The target is a DUF222 domain-containing protein from Nocardioides immobilis.

Target sequence: MIRTGIYWQREVYDLARSAYVADLDATPAGPAFFVDWLRCALDEHAARTPEARADRAANLPEVTAGCGFNQMYPLPAGLLEQVKEAITEDRKQLGRASSRSAFAREAVLVAVEAARRRRGGTLPPPNQLPNRRPRRYP

Starting nanobody, numbered sequentially along the chain: QVQLQESGGGLVEAGGSLRLSCLGSGLSDRRLNMGWFRQAPGKEREFVASITWSGLITNYADSVKGRFTISRDNAKNTVYLQMSSLKPEDTAVYYCAGYQHFDIYVWGQGTQVTVSS

This is the structural model for those sequences.
Amino acid sequence: MIRTGIYWQREVYDLARSAYVADLDATPAGPAFFVDWLRCALDEHAARTPEARADRAANLPEVTAGCGFNQMYPLPAGLLEQVKEAITEDRKQLGRASSRSAFAREAVLVAVEAARRRRGGTLPPPNQLPNRRPRRYP
Amino acid sequence: QVQLQESGGGLVEAGGSLRLSCLGSGLSDRRLNMGWFRQAPGKEREFVASITWSGLITNYADSVKGRFTISRDNAKNTVYLQMSSLKPEDTAVYYCAGYQHFDIYVWGQGTQVTVSS
């Protein structure tokens, strides 16, 4: 694990927290902590093709610019290499410039939109963690 | 259509080892995260382990940490669960599952694991 800084805009961070809360309720393999949710969001986005990343990014809602903040996360070295490779692929194949933090914010917003679609367009408040109920399986 | 087939279950003495396999078919363009779940008689199905498509991120239930290892071979469309130091309370039907965006949408048929004392 490598401690890694991600620069957040407040709106993006709050959306990520809301999607994390939603996914806690929906998945039994679910992330125990927000950092586990974040790692999965990064992994899924980095595993996409450059075209799939660009398509998903083009359909994201606009996020209000504002004062941001940095937060440190323990991330696997292999995941960081996968992200670096994905950024390089996007630049070389599609001319899309990015950084690790910009890639992370994009990956998070893509995961947020997936959670939103599953819930019919709404997300829970970012600071309310529900009492977790056991998920029933077939 | 995506289908999952488990294998490798059986009877084993306590302290023994087993390796379960989950073969996926119909997966060619789908990059699924995979999980193992288990259901003991009279109990609800519970999470055991998960692995992302990349293989870089794994999660384990507290009850199996240090004893079970999940892995995958994407060239073979196969996910493995190496079980060691088995206990009678590990006795269950073990199910493979595929998911995206934290939602499970495909289950295998299950394979029985029985740990005798």

All structures and binding effects described here come from computation rather than measurement.

## Trial 1: Lysine at 56

Changing the nanobody's leucine 56 to lysine, in CDR2, sharply reduced predicted binding. Leu56 had rested against the target's Gly78 and Gln82, at the start of a helix. The variant could not be placed reliably, perhaps because a flexible, charged chain covered that surface poorly.

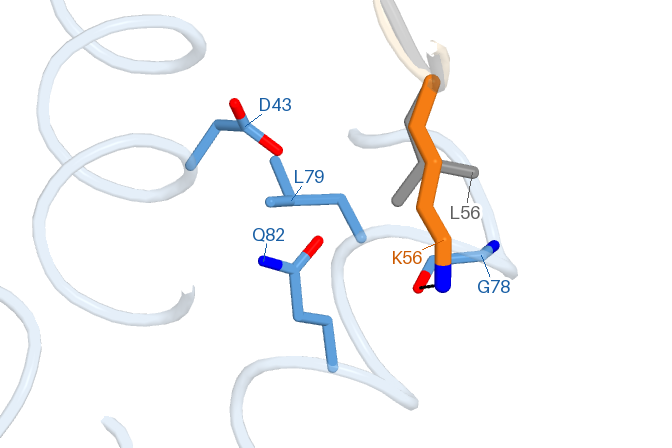
Leucine 56 to lysine near the target's Asp43, Gly78, Leu79 and Gln82, with the old side chain gray, the new one orange and the target blue. These views use one predicted model apiece and draw its polar contacts as dashes; the text goes by what most predictions agree on, which may be fewer bonds.

## Trial 2: Glycine at 54

With serine 54 changed to glycine, predicted affinity fell steeply. This CDR2 serine had hydrogen-bonded to the target's Asp43, and no convincing binding arrangement emerged without it. Glycine lacks the hydroxyl and may also have loosened the loop.

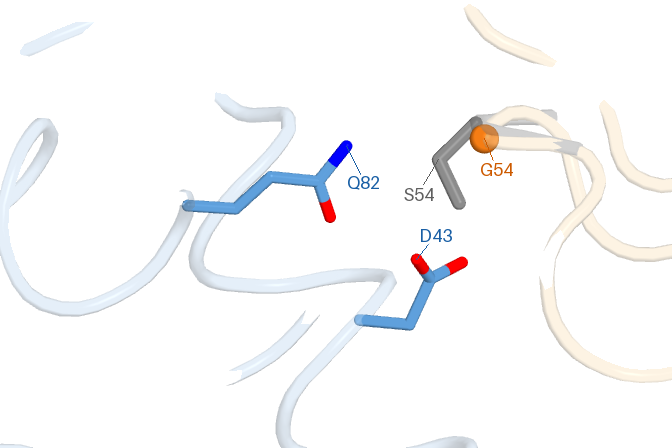
Serine 54 to glycine, beside the target's Asp43 and Gln82.

## Trial 3: Glycine at 102, glutamate at 103

Two CDR3 changes, phenylalanine 102 to glycine and aspartate 103 to glutamate, were predicted to destabilize the complex severely. Phe102 had nestled among the target's Asp23, Thr27, Trp37 and Cys40, while Asp103 lay against its Arg118. The variant's placement was uncertain. Losing the ring seemed the likelier cause, but neither change was tested alone.

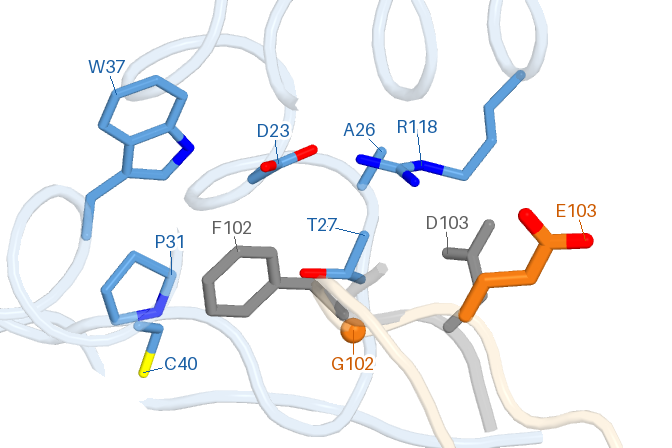
Phenylalanine 102 to glycine and aspartate 103 to glutamate, with target residues including Trp37, Cys40 and Arg118.

## Trial 4: Methionine at 56

Switching leucine 56 to methionine gave a nanobody predicted to bind far more weakly. No dependable pose replaced the leucine's fit against the target's Gly78 and Gln82. Since methionine is also hydrophobic, leucine's branched shape probably mattered too.

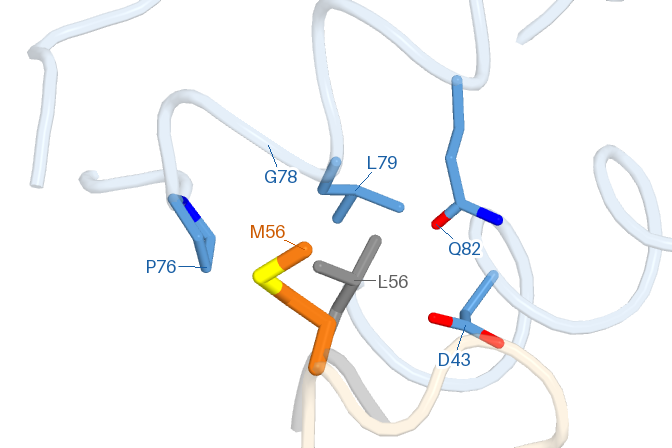
Leucine 56 to methionine, near the target's Pro76, Gly78, Leu79 and Gln82.

## Trial 5: Glutamine at 52, aspartate at 104

The pairing of threonine 52 to glutamine with isoleucine 104 to aspartate badly underperformed in silico. In CDR2, Thr52 had both leaned on and hydrogen-bonded to the target's Asp43; in CDR3, Ile104 had touched its Pro28. Either a longer chain at 52 or a charge beside the proline could explain why no clear pose formed.

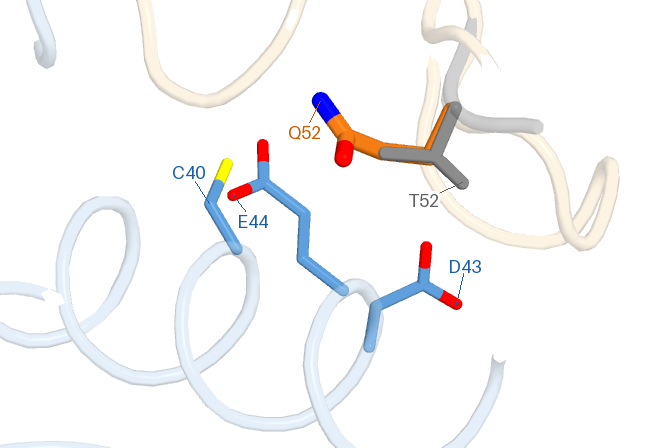
Threonine 52 to glutamine, beside the target's Cys40, Asp43 and Glu44.

## Trial 6: Arginine at 54, leucine at 102

Predicted binding was greatly reduced by serine 54 to arginine together with phenylalanine 102 to leucine. The variant had no trustworthy placement. Arginine might have been too long to replace serine's bond to the target's Asp43, or leucine a poor substitute for the ring near its Trp37 and Cys40.

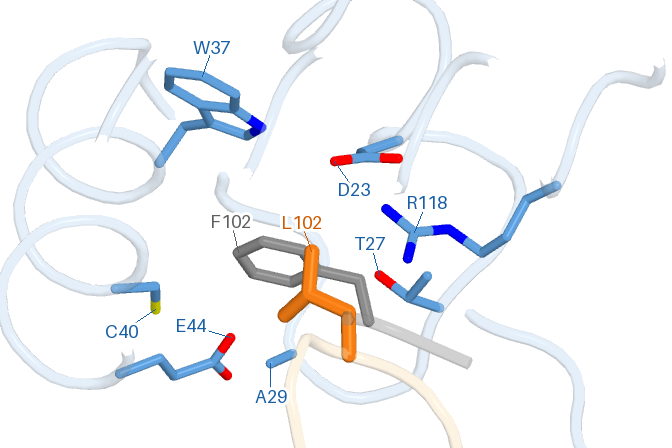
Phenylalanine 102 to leucine, among target residues including Asp23, Thr27, Trp37 and Cys40.

## Trial 7: Aspartate at 54

Changing serine 54 to aspartate caused a large drop in predicted affinity. A hydrogen-bond donor beside the target's Asp43 became a negative charge, and the pose was left unresolved. Repulsion was plausible, though the glycine result suggested that losing the hydroxyl could be enough.

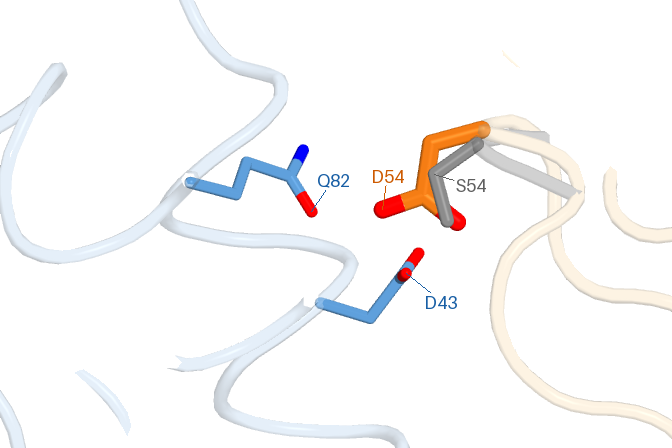
Serine 54 to aspartate, laid onto the parent's pose near the target's Asp43 and Gln82.

## Trial 8: Isoleucine at 52

Threonine 52 to isoleucine was predicted to destabilize the complex strongly. Isoleucine branches like threonine but is larger and cannot hydrogen-bond to the target's Asp43 through its side chain. With no reliable pose to inspect, both the missing hydroxyl and the added bulk remained suspects.

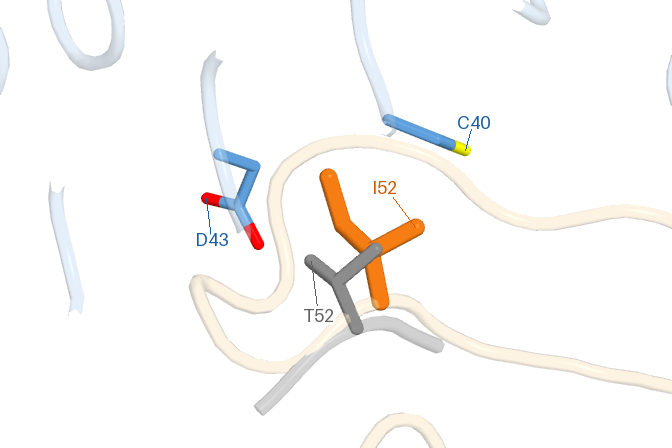
Threonine 52 to isoleucine, next to the target's Cys40 and Asp43.

## Trial 9: Alanine at 50

Changing serine 50 to alanine, in CDR2, left predicted binding essentially unchanged. Ser50 had only grazed the target's Ala29, and alanine made no lasting contact, so this hydroxyl appeared dispensable. Elsewhere, His101 gained a hydrogen bond to the target's Glu44 and Phe102 reached its Gly30, without net benefit. The change was not kept.

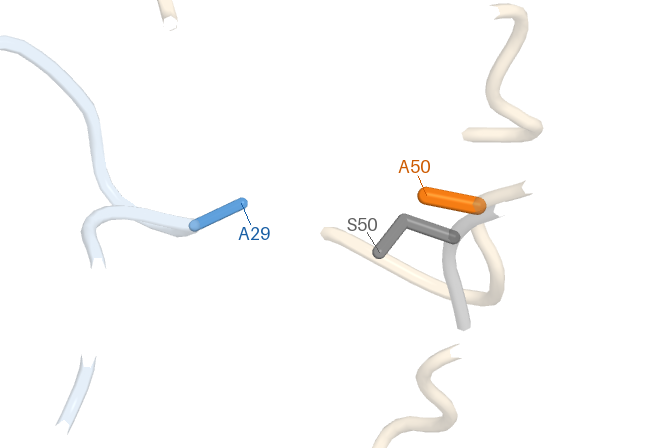
Serine 50 to alanine, near the target's Ala29.

## Trial 10: Aspartate at 52, leucine at 57

Combining threonine 52 to aspartate with isoleucine 57 to leucine made predicted affinity plunge. Thr52 had bonded to the target's Asp43, and Ile57, also in CDR2, had lain along its Arg39, Cys40 and Asp43. The variant found no settled position. Two neighboring acids may have repelled each other, although leucine's different branching could also have contributed.

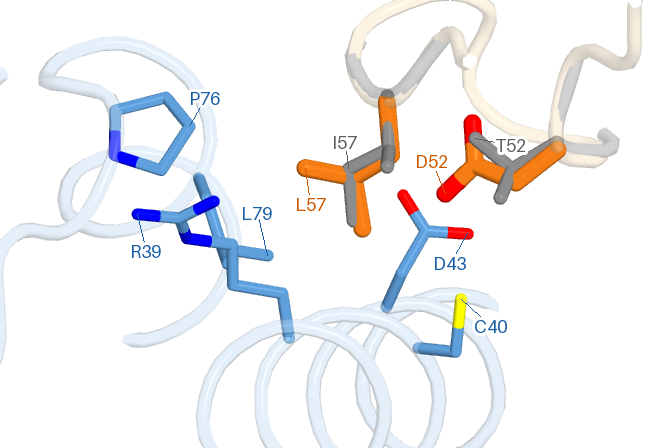
Threonine 52 to aspartate and isoleucine 57 to leucine, laid onto the parent's pose near the target's Arg39, Cys40 and Asp43.

## Trial 11: Valine at 57

After isoleucine 57 was changed to valine, predicted affinity stayed about level. The shorter side chain still met the target's Arg39 and Asp43 but no longer reached Cys40, suggesting that this last contact was expendable. Framework residue Phe37 picked up the target's Ala29, and His101 bonded to its Glu44. The parent sequence kept isoleucine.

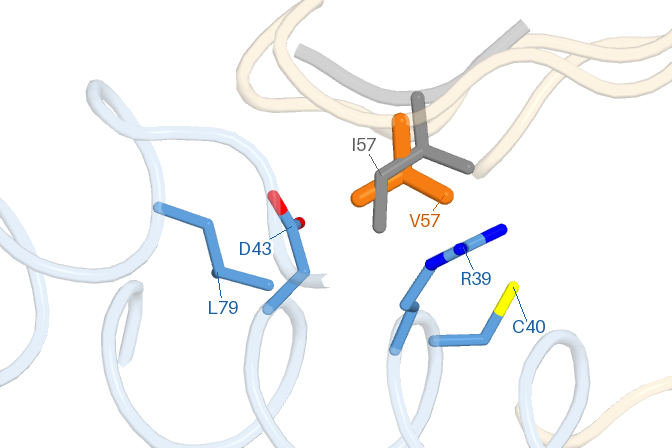
Isoleucine 57 to valine, alongside the target's Arg39, Cys40, Asp43 and Leu79.

## Trial 12: Arginine at 56, serine at 103

A variant carrying leucine 56 to arginine and aspartate 103 to serine was predicted to bind much more weakly. Leu56 had covered the target's Gly78 and Gln82, and Asp103 had touched its Arg118; the new residues could not be located with confidence. The result echoed the other replacements of Leu56, though serine's share was unknown.

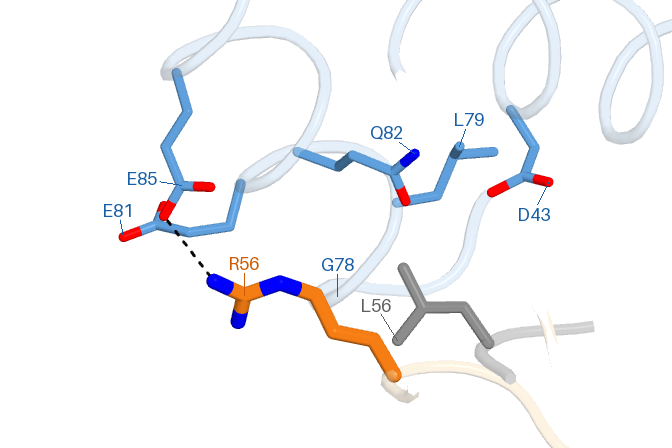
Leucine 56 to arginine, near target residues including Gly78, Glu81, Gln82 and Glu85.

## Trial 13: Serine at 101

Predicted binding improved when histidine 101, in CDR3, was changed to serine. His101 had rested on the target's Ala114, with its backbone hydrogen-bonded to Arg118. Ser101 instead engaged the target's Glu44 through both backbone and side chain. These bonds to an acid apparently outweighed the lost contacts, and the variant became the parent sequence.

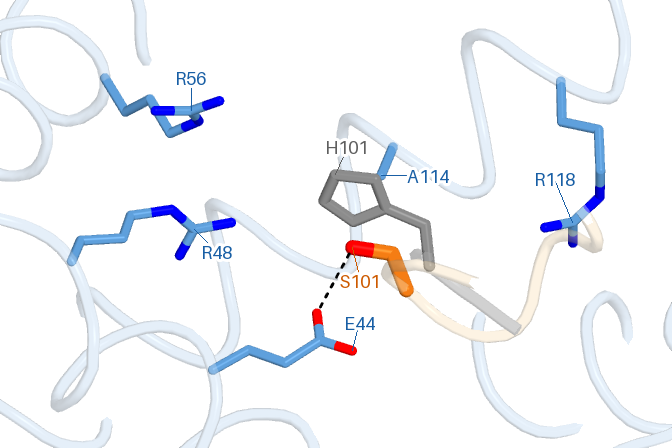
Histidine 101 to serine, with target residues including Glu44, Ala114 and Arg118.

## Trial 14: Tyrosine at 102

The change of phenylalanine 102 to tyrosine was predicted to stabilize the complex. In the parent sequence, the ring touched the target's Asp23, Thr27, Pro31, Trp37 and Cys40; tyrosine sat against Asp23, Ala26 and Pro31. Its hydroxyl may have suited this partly polar site, but no new hydrogen bond appeared, and the contacts did not explain the gain. Tyr102 was carried forward.

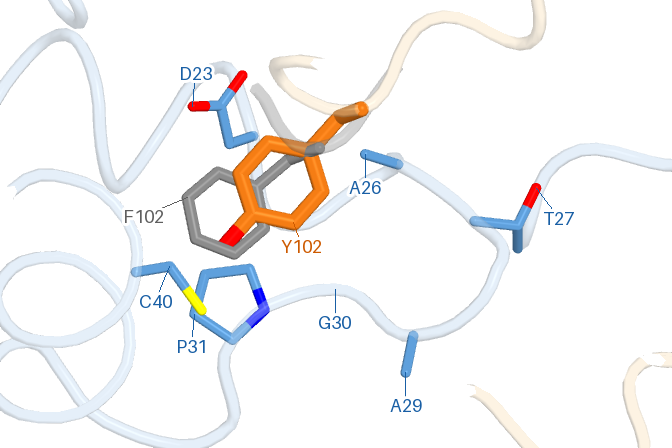
Phenylalanine 102 to tyrosine, among target residues including Asp23, Ala26, Thr27 and Pro31.

## Trial 15: Tyrosine at 52

Changing threonine 52 to tyrosine lowered predicted affinity drastically, and no credible pose remained. Tyrosine has a hydroxyl, but carries it at the far end of a large ring. The bond to the target's Asp43 seemed to need a compact donor, consistent with every replacement tried here.

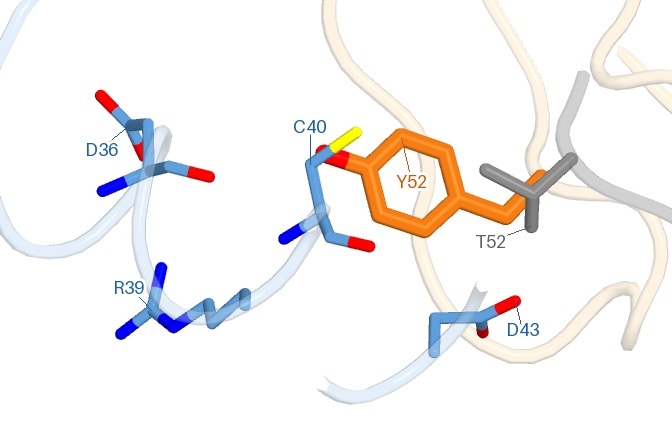
Threonine 52 to tyrosine, near the target's Asp36, Arg39, Cys40 and Asp43.

## Trial 16: Glutamate at 100, threonine at 103

Together, glutamine 100 to glutamate and aspartate 103 to threonine outperformed the parent sequence in silico. In CDR3, Gln100 had only brushed the target's Glu44. Glu100 formed salt bridges with the target's Arg48 and Arg56, despite lying near the like charge of Glu44. Thr103 retained just a faint contact with the target's Arg118. The salt bridges offered a plausible explanation, but neither change was isolated. Both were kept.

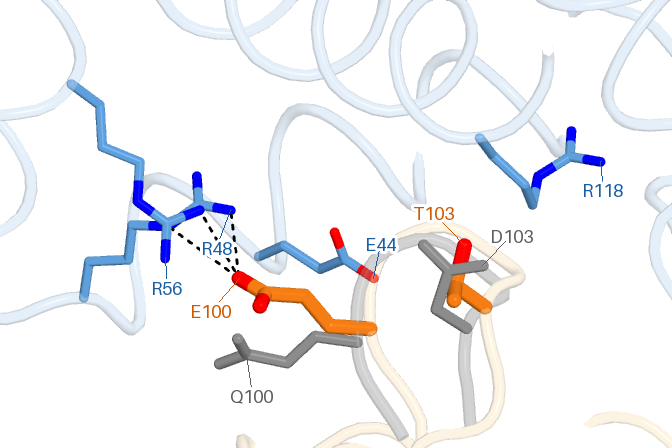
Glutamine 100 to glutamate and aspartate 103 to threonine, with the target's Glu44, Arg48, Arg56 and Arg118.

## Trial 17: Tyrosine at 101

Serine 101 to tyrosine made little difference to predicted binding. Tyr101 kept the backbone bond to the target's Glu44, spread across its Glu44, Arg48, Val110, Ala111 and Ala114, and hydrogen-bonded to Arg48. The nanobody's Asn33 and Tyr102 also gained packing, on the target's Glu44 and Trp37 respectively. However, serine's side-chain bond disappeared, and Glu100 lost its salt bridge to Arg48 while moving clear of Glu44. Gains and losses may have cancelled, and Ser101 stayed.

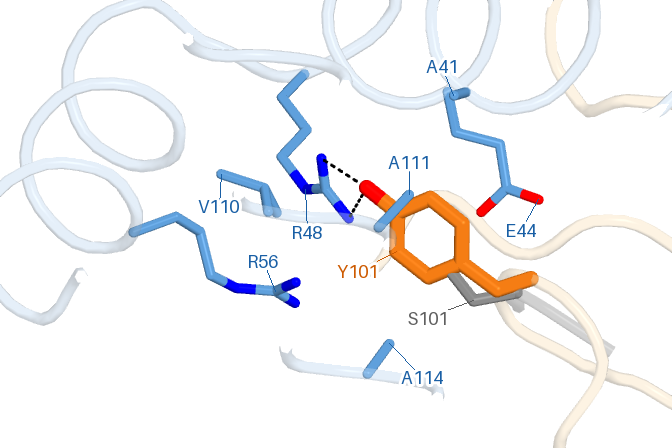
Serine 101 to tyrosine, among target residues including Glu44, Arg48, Val110 and Ala114.

## What this target wants

The best design came from trial 16 and was predicted to bind far more tightly than the starting nanobody, with a confidently modelled interface. Its changes all lay in CDR3: Glu100, Ser101, Tyr102 and Thr103.

Final sequence: QVQLQESGGGLVEAGGSLRLSCLGSGLSDRRLNMGWFRQAPGKEREFVASITWSGLITNYADSVKGRFTISRDNAKNTVYLQMSSLKPEDTAVYYCAGYESYTIYVWGQGTQVTVSS

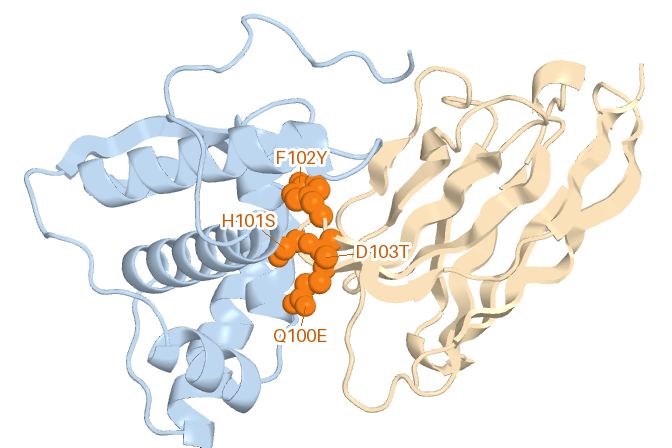
The final complex, with the target pale blue, the nanobody pale orange and the changed side chains as orange spheres.

In CDR2, the predictions favored small hydroxyl side chains at 52 and 54 for the target's Asp43, leucine at 56 against its Gly78 and Gln82, and isoleucine or valine at 57 along its Arg39.

In CDR3, they favored an aromatic ring at 102, preferably tyrosine, and serine or tyrosine at 101, with the backbone bonded to the target's Glu44. Glutamate at 100, facing the target's Arg48 and Arg56, was favored in combination with threonine at 103.

Other support was never varied: CDR1's Arg31 and Asn33 hydrogen-bonded to the target's Ala47 backbone and Glu44 respectively, while framework residues Phe37 and Phe47 rested on its Pro28.

The predictions argued against bulk, acids or lost hydroxyls beside the target's Asp43, and against long, flexible side chains at 56. Removing the ring at 102 or putting a charge at 104 also looked risky, though each was tried only alongside another change.